Changing a nanobody's interface with a bacterial diphosphokinase

The surface this nanobody covers consists of a strand, neighbouring helices and a loop near the target's C-terminus. The target is 2-amino-4-hydroxy-6-hydroxymethyldihydropteridine diphosphokinase from a Solirubrobacterales bacterium. None of these binders has been made or tested, and all structures and outcomes are computed.

Target sequence: MSSERQVYLGLGSNIGDRYGHLADAIDRLAEKGLVIEAVSSAWETEPVGEILDQPDFLNAAIRVRSDLDPEPLLDLLKSVEADLGRETGRPRHSPRVIDVDLLLMGGLVYESDRLRLPHRETTSRRFVLAPLLELDPDLALPDGTKLADAMAELEADPGGAGAGQQIRRAGPVKRDATDSGDATGSR

Starting nanobody: QVQLQESGGGLVQAGESLRLSCAASGGTLSRYDMGWFRQAPGKEREFVASIFRSGGSTYAMDFVKGRFTISRDNSKNTLYLQMNSLKPEDTAVYYCAATSYYPIRDNPESYDYWGQGTQVTVSS

A model of the two together, with the target as the first chain:
Amino acid sequence: MSSERQVYLGLGSNIGDRYGHLADAIDRLAEKGLVIEAVSSAWETEPVGEILDQPDFLNAAIRVRSDLDPEPLLDLLKSVEADLGRETGRPRHSPRVIDVDLLLMGGLVYESDRLRLPHRETTSRRFVLAPLLELDPDLALPDGTKLADAMAELEADPGGAGAGQQIRRAGPVKRDATDSGDATGSR
Amino acid sequence: QVQLQESGGGLVQAGESLRLSCAASGGTLSRYDMGWFRQAPGKEREFVASIFRSGGSTYAMDFVKGRFTISRDNSKNTLYLQMNSLKPEDTAVYYCAATSYYPIRDNPESYDYWGQGTQVTVSS
């Protein structure tokens, strides 16, 4: 019985060479056996007055193919986060250089002490929805909720859950942008 | 800027094989994700297969799995598509494509550079 699924992962970085960290994660995930099918643009949270001291995140989503079960896949993702953190030489309690979140695994509904699918934040964050919709405009949760509708709800209620979630498309994910003065000004 | 030129197309009978080549100049293939697309008369351009820039990881459509193999020879700066067990439905113009970005691999809009195409015709 084939258990191979399309899996959607969220990537985020807010420290150092953010584009490089996204690219490193993608390459490392491929090296560990995930088949990378699609990579979104990078998306950046736009600064607002109320979050002046928070680091700017650069986020992307990827679609991969994998035959791993949810918990082994989560273990693989956590190992990539840890490996990239150690390779930067940062102290143990430093902010993480890369986040790799498991968002969706086909139509699977799953819950354990450490993992929920669909990821609980999938429909509540513009920086998650925008890159996912870029990959698949018709993407829906197992319960039929369309992500495009969820995005529209966030945009329609400026004082509600979408407040303070300004984002912009920051261009494609690529390595060469990190050395030539990143267009986002993240140096 | 990289320039791409396909070759190796032609007329073959069903069940036969062809190998397409895509030679690159003005750039180094190892810096790009590469893919093959095809377009039959009256149809939209269709993804066939791609190869990831950093290794042997390939991605191909189900309709060609087991029959077509994408490969790359960096020393010759050339991408290949080995097409076995050809069927009349494989008749199309075949294009190679490249991008320096991390792409949506089956989306032609993710690719910045395209060859001129080579005709493959499979007769029954």
């Amino acid at each position: 019985m084939s258990s191979e699924r399309q899996v959607y992962l969220g990537l985020g970085s807010n420290i150092g060479d953010r584009y490089g960290h996204l690219a490193d994660a993608i390459d490392r995930l491929a090296e560990k056996g995930l088949v990378i099918e699609a990579v979104s643009s990078a998306w950046e949270t736009e600064p607002v007055g109320e979050i002046l001291d928070q680091p700017d995140f650069l986020n992307a989503a990827i679609r991969v193919r994998s035959d791993l079960d949810p918990e082994p896949l989560l273990d693989l993702l956590k190992s990539v986060e840890a490996d990239l953190g150690r390779e930067t030489g940062r102290p143990r309690h430093s902010p993480r250089v890369i986040d790799v979140d498991l968002l969706l695994m086909g139509g699977l509904v799953y819950e354990s002490d450490r993992l929920r699918l669909p990821h609980r934040e999938t429909t509540s964050r513009r920086f998650v929805l925008a890159p996912l919709l870029e990959l698949d405009p018709d993407l829906a949760l197992p319960d039929g909720t369309k992500l495009a509708d969820a995005m529209a709800e966030l945009e329609a209620d400026p004082g509600g859950a979408g407040a303070g979630q300004q984002i912009r498309r920051a261009g494609p994910v690529k390595r060469d942008a990190t050395d030539s003065g990143d267009a986002t000004g993240s140096r | 800027q990289v320039q791409l030129q396909e070759s190796g197309g032609g007329l073959v009978q069903a069940g036969e094989s062809l190998r397409l080549s895509c030679a690159a100049s003005g750039g180094t293939l190892s810096r790009y994700d590469m893919g093959w697309f095809r377009q039959a008369p009256g149809k939209e351009r269709e993804f066939v297969a791609s190869i990831f820039r950093s290794g042997g990881s390939t991605y191909a459509m189900d309709f060609v799995k087991g029959r077509f193999t994408i490969s790359r020879d960096n020393s010759k700066n050339t991408l290949y598509l080995q097409m076995n067990s050809l069927k009349p439905e494989d008749t199309a113009v075949y294009y190679c494509a490249a991008t320096s970005y991390y792409p949506i691999r089956d989306n032609p809009e993710s690719y910045d550079y395209w060859g001129q195409g080579t005709q493959v015709t499979v007769s029954s």

Numbering is sequential along each chain and follows no antibody scheme. The binder's CDR3 meets the target through residues 101 to 106, while Phe52 and Tyr59 of CDR2 rest on target Ala30 and Glu37. Each mutant is built from the baseline, the best design so far.

The first mutant combines Tyr59Arg in CDR2 with Ile104Asn in CDR3, and its predicted binding is far inferior to the baseline's. Tyr59 lies against target Glu37, and Ile104 against target Ala38 and Leu135. Polar asparagine may suit that nonpolar patch poorly, but the mutant cannot be placed reliably, and either change could be responsible.

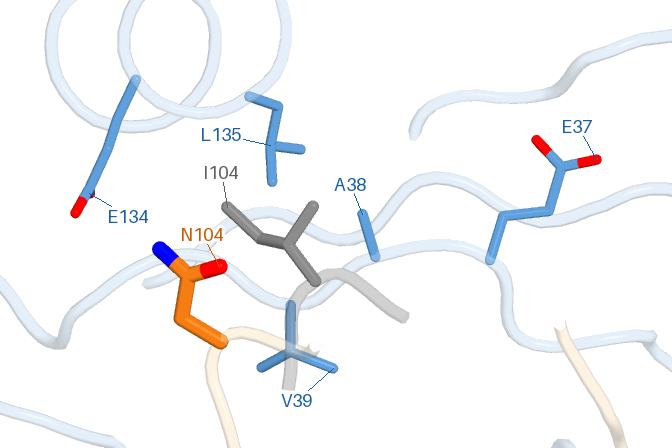
Ile104Asn near target Ala38, Glu134 and Leu135, with the old side chain gray, the new one orange and target residues blue. These views use one predicted model apiece and draw its polar contacts as dashes; the text follows the consensus of the predictions, so the two can differ.

With Asp106Glu in CDR3, predicted affinity rises. Both acids form a salt bridge with target Arg63, but glutamate's extra reach may let the binder settle differently. Elsewhere, binder Asp33 gains a salt bridge to target Arg175, binder Phe52 packs against that arginine, and binder Tyr102 adds a hydrogen bond to the backbone of target Ala23. This mutant becomes the baseline.

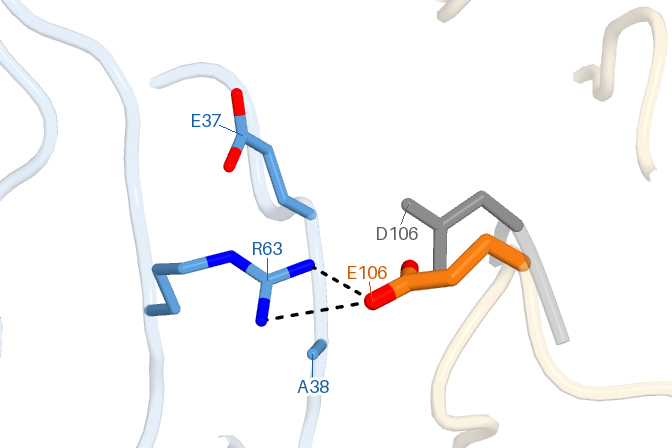
Asp106Glu beside target Glu37, Ala38 and Arg63.

Thr58Leu in CDR2 with Tyr102Phe in CDR3 is predicted to make a far weaker binder. Residue 58 only grazes target Val35 in either form. Phenylalanine keeps tyrosine's packing against target Ala23, Ile26 and Val39, but has no hydroxyl to bond with target Asp27, and the backbone hydrogen bond to target Val173 also disappears. This points to position 102, although the pair does not isolate it.

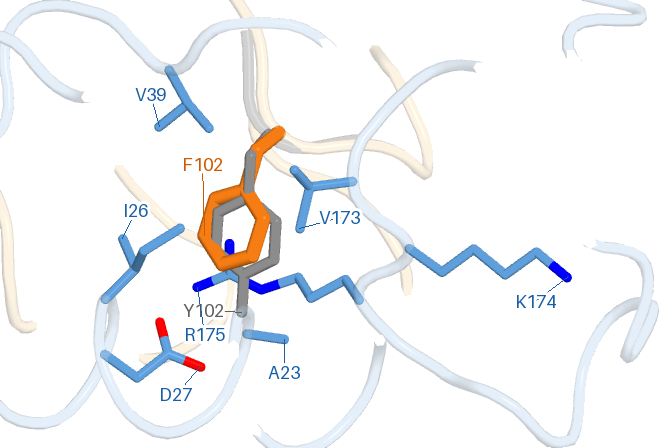
Tyr102Phe among target Ala23, Ile26, Asp27, Val39 and Val173.

Arg31Lys in CDR1 with Tyr59Val gives modelled binding about the same as the baseline's. Position 31 loses its salt bridge to target Asp179, the smaller valine leaves target Glu37, and binder Asp33 parts from target Arg175. These contacts appear dispensable here, but neither change is kept.

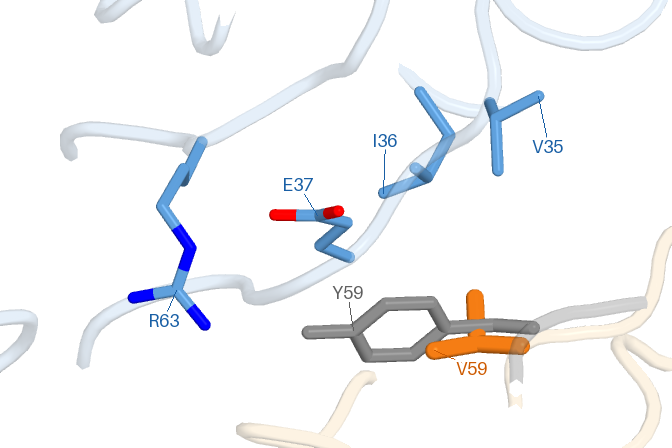
Tyr59Val near target Val35, Ile36 and Glu37.

For Asp33Phe in CDR1, computed affinity falls sharply. The change replaces the acid paired with target Arg175 by a bulky ring, and no dependable bound arrangement emerges. The previous mutant loses the same salt bridge without evident cost, so that contact alone does not explain the result.

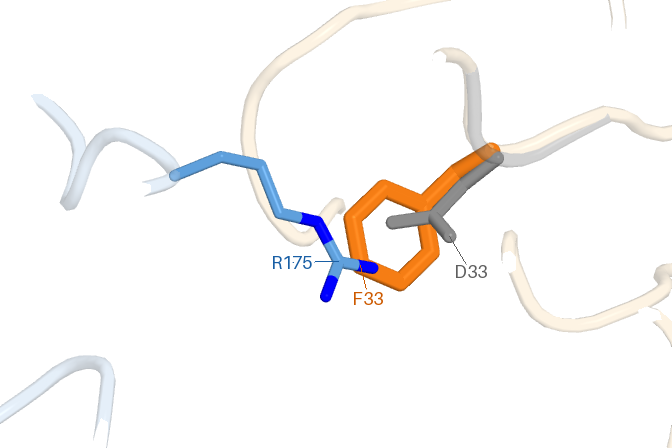
Asp33Phe, overlaid on the baseline pose, with target Arg175.

The CDR3 mutant carrying Tyr101Phe and Glu106Met is expected to bind far more weakly. In the baseline, Tyr101 lies along target Pro172, Val173, Lys174 and Arg187, while Glu106 pairs with target Arg63. A hydroxyl and a charge are removed together, and with the mutant's placement uncertain, their effects cannot be separated.

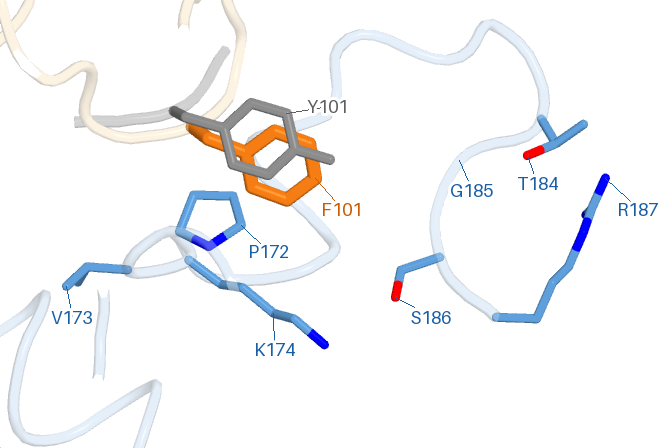
Tyr101Phe beside target Pro172, Val173, Lys174 and Arg187.

When Ser57Trp in CDR2 joins Ile104Leu, predicted binding is much poorer. Ser57 merely brushes target Val35 and Ile36, and Ile104 fits against target Ala38, Glu134 and Leu135. Tryptophan may be too large, or leucine's different branching may spoil the fit, but there is no reliable model to decide between them.

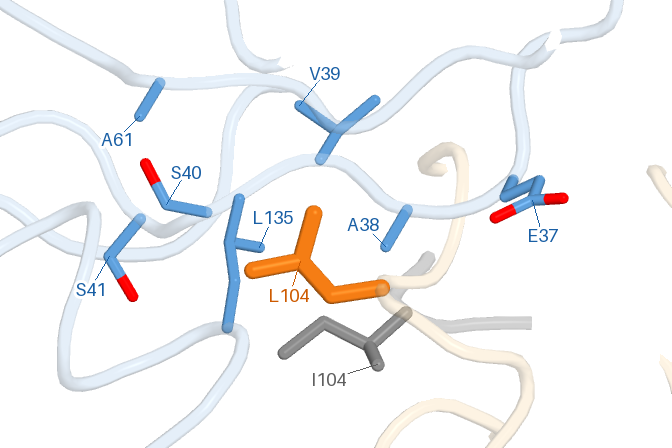
Ile104Leu, overlaid on the baseline pose, near target Ala38 and Leu135.

With Tyr102Thr, expected affinity drops steeply, and the binder's position becomes uncertain. The tyrosine spans the target helix at Ala23 and Asp27, the strand at Val39 and the loop at Val173. Threonine retains a hydroxyl but is probably too short to bridge these elements.

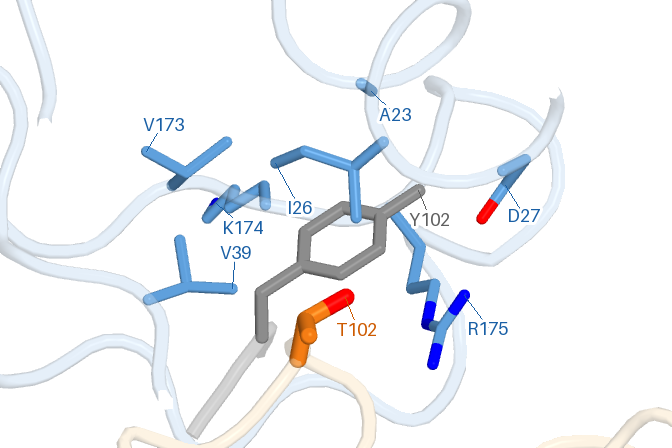
Tyr102Thr, overlaid on the baseline pose, among target Ala23, Asp27, Val39 and Val173.

Tyr102Lys with Ser110Asn, both in CDR3, yields a far weaker predicted binder with no settled placement. Lysine puts a positive charge where the ring meets target Lys174 and Arg175, which could be repulsive. The change at 110 may also disturb a backbone hydrogen bond with target Arg187.

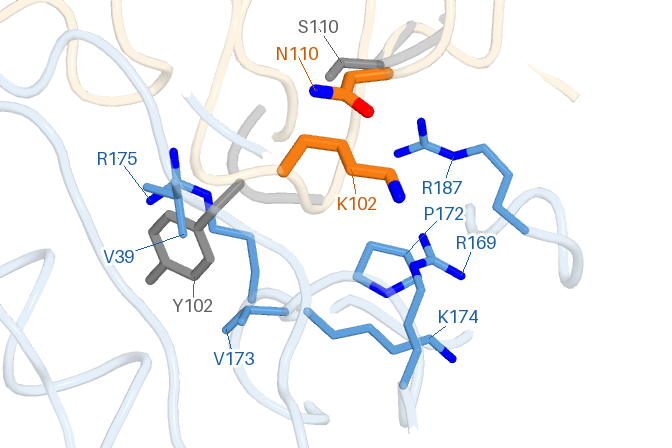
Tyr102Lys and Ser110Asn, overlaid on the baseline pose, near target Val173, Lys174, Arg175 and Arg187.

Ser110Asn alone is set against the baseline, and its computed binding is far inferior. This single change is therefore costly in the present background. Without a trustworthy complex, it is unclear whether the hydrogen bond with target Arg187 has anything to do with it.

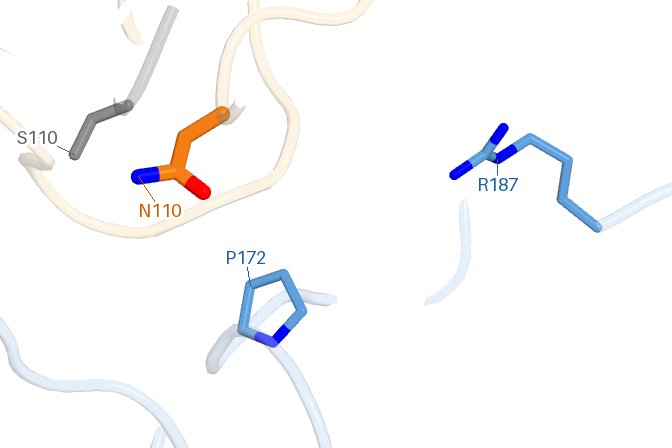
Ser110Asn with target Pro172 and Arg187.

For Tyr101Glu, predicted affinity falls a long way. Of the tyrosine's target partners, glutamate retains only Pro172, and neighbouring binder Tyr102 loses its backbone hydrogen bond with target Val173. The ring at 101 may help hold this stretch of CDR3 against the target loop.

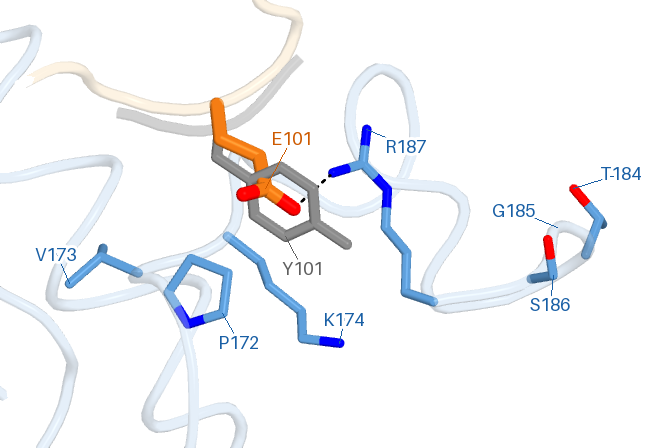
Tyr101Glu beside target Pro172, Val173 and Lys174.

Tyr102Arg is modelled as a much weaker binder, with no well-defined bound position. Arginine is long and has a flat tip, but it probably cannot replace an aromatic ring against nonpolar target Ile26 and Val39.

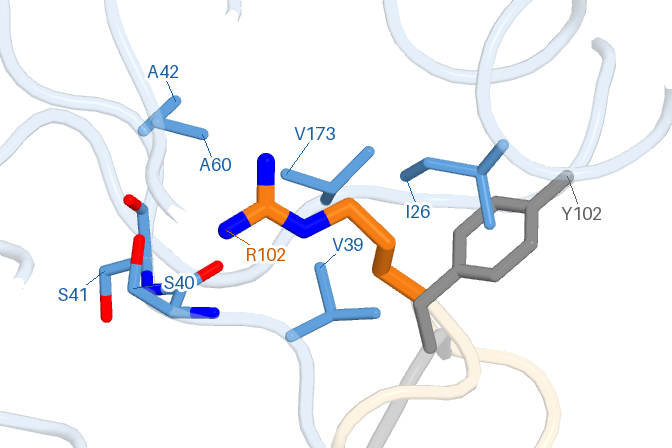
Tyr102Arg, overlaid on the baseline pose, near target Ile26, Val39 and Val173.

Ser54Asn in CDR2 with Tyr101Leu leaves predicted binding far below the baseline's. Position 54 keeps its hydrogen bond to target Asp27. Leucine reaches only target Pro172, and the backbone bonds to target Val173 and Arg187 are lost. The resemblance to Tyr101Glu suggests that nonpolar character alone is not enough at 101.

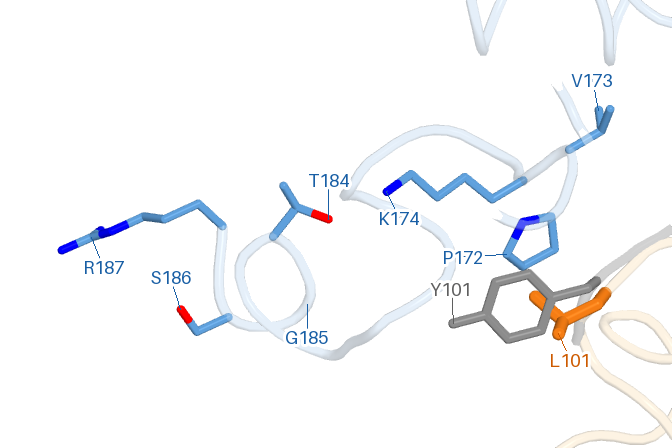
Tyr101Leu beside target Pro172, Val173, Lys174 and Arg187.

With Tyr101Thr and Tyr102Asp together, computed affinity drops heavily. Both rings that lie against target Val173 and Lys174 give way to short polar side chains. Much packing is presumably lost, though the new contacts cannot be assigned.

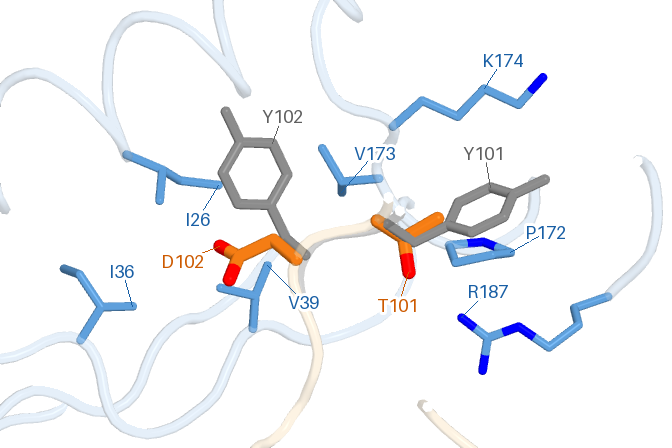
Tyr101Thr and Tyr102Asp, overlaid on the baseline pose, near target Val39, Pro172, Val173 and Lys174.

Tyr102Asp by itself is also predicted to be a far weaker binder, again without a reliable placement. Aspartate would leave the ring's space unfilled and bring a negative charge near target Asp27. The baseline still carries only Asp106Glu.

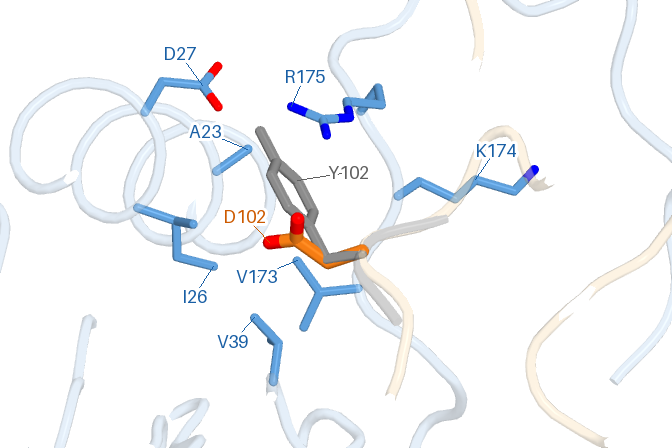
Tyr102Asp, overlaid on the baseline pose, among target Ile26, Asp27, Val39 and Val173.

Arg105Phe in CDR3 is paired with Ser110Asn, and predicted binding is superior to the baseline's. Phenylalanine trades arginine's hydrogen bond to the backbone of target Ile36 for packing against that residue, while keeping the packing and backbone bond with target Glu37. Asn110 makes no lasting contact, and binder Asp112 loses its salt bridge to target Arg187. Since Ser110Asn alone is harmful, the gain probably depends on the new ring. Both changes enter the baseline.

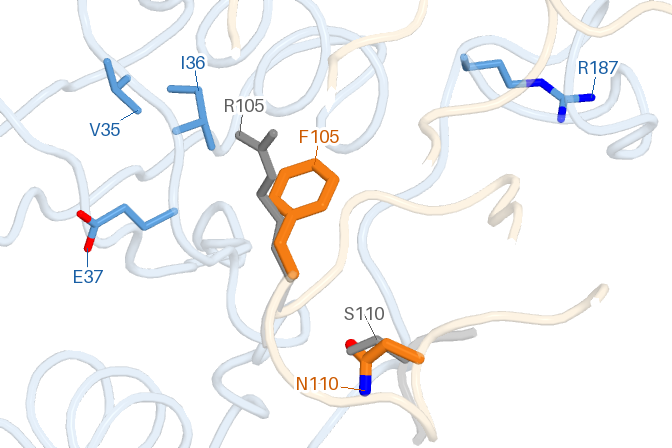
Arg105Phe and Ser110Asn with target Val35, Ile36, Glu37 and Arg187.

For Asp33Phe with Ser57Asn, modelled affinity rises, and both changes are kept. Where serine only skims the surface, Asn57 rests on target Ala30 and hydrogen-bonds to the backbone of target Leu34 and Ile36. Position 33 gives up its salt bridge to target Arg175 and finds no steady partner. The asparagine is the likelier source of the gain, though it is never tested alone. Asp33Phe, costly by itself earlier, shows how a change's fate can depend on the surrounding sequence.

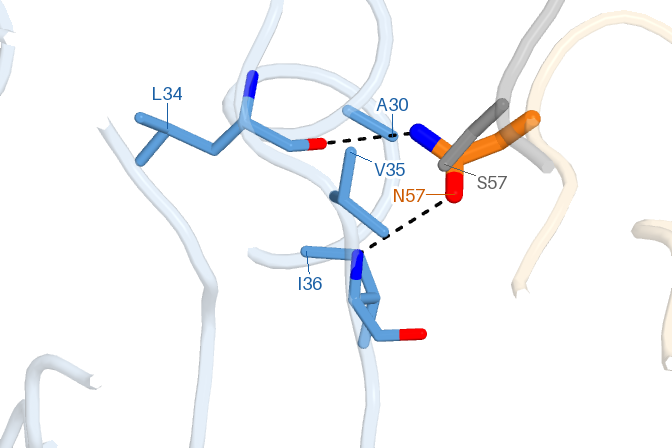
Ser57Asn beside target Ala30, Leu34, Val35 and Ile36.

This mutant is the best design overall, carrying Asp33Phe, Ser57Asn, Arg105Phe, Asp106Glu and Ser110Asn. It is predicted to bind far better than the starting nanobody, and its interface is modelled with confidence.

Final nanobody: QVQLQESGGGLVQAGESLRLSCAASGGTLSRYFMGWFRQAPGKEREFVASIFRSGGNTYAMDFVKGRFTISRDNSKNTLYLQMNSLKPEDTAVYYCAATSYYPIFENPENYDYWGQGTQVTVSS

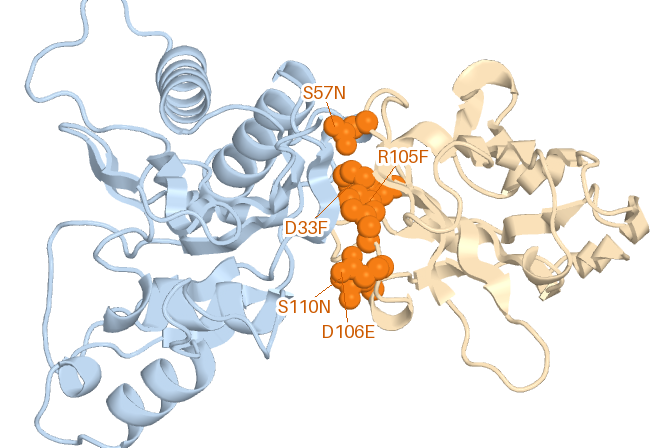
The final complex, with the target pale blue, the binder pale orange and side chains that differ from the start as orange spheres.

Against this target, the predictions favor a CDR3 whose backbone bonds to target Val173, Val39 and Glu37 through binder positions 102, 103 and 105. They favor tyrosine at 101 along the target loop, and tyrosine at 102, where the ring packs and the hydroxyl can reach target Asp27. Around this core they favor isoleucine at 104 against target Ala38 and Leu135, phenylalanine at 105 over the strand, glutamate at 106 facing target Arg63, and asparagine at 57 to bond with the target's backbone. The evidence for 57, 104 and 105 comes from paired changes.

The main thing to avoid is replacing either CDR3 tyrosine at 101 or 102, especially with a short or charged side chain. Mutants that alter Ile104 or remove the acid at 106 also fare badly, though always alongside another change. Salt bridges to target Arg175, Asp179 and Arg187 appear expendable, while binder Phe33 and Asn110 are best read as tolerated in combination, since each alone sharply lowers predicted affinity.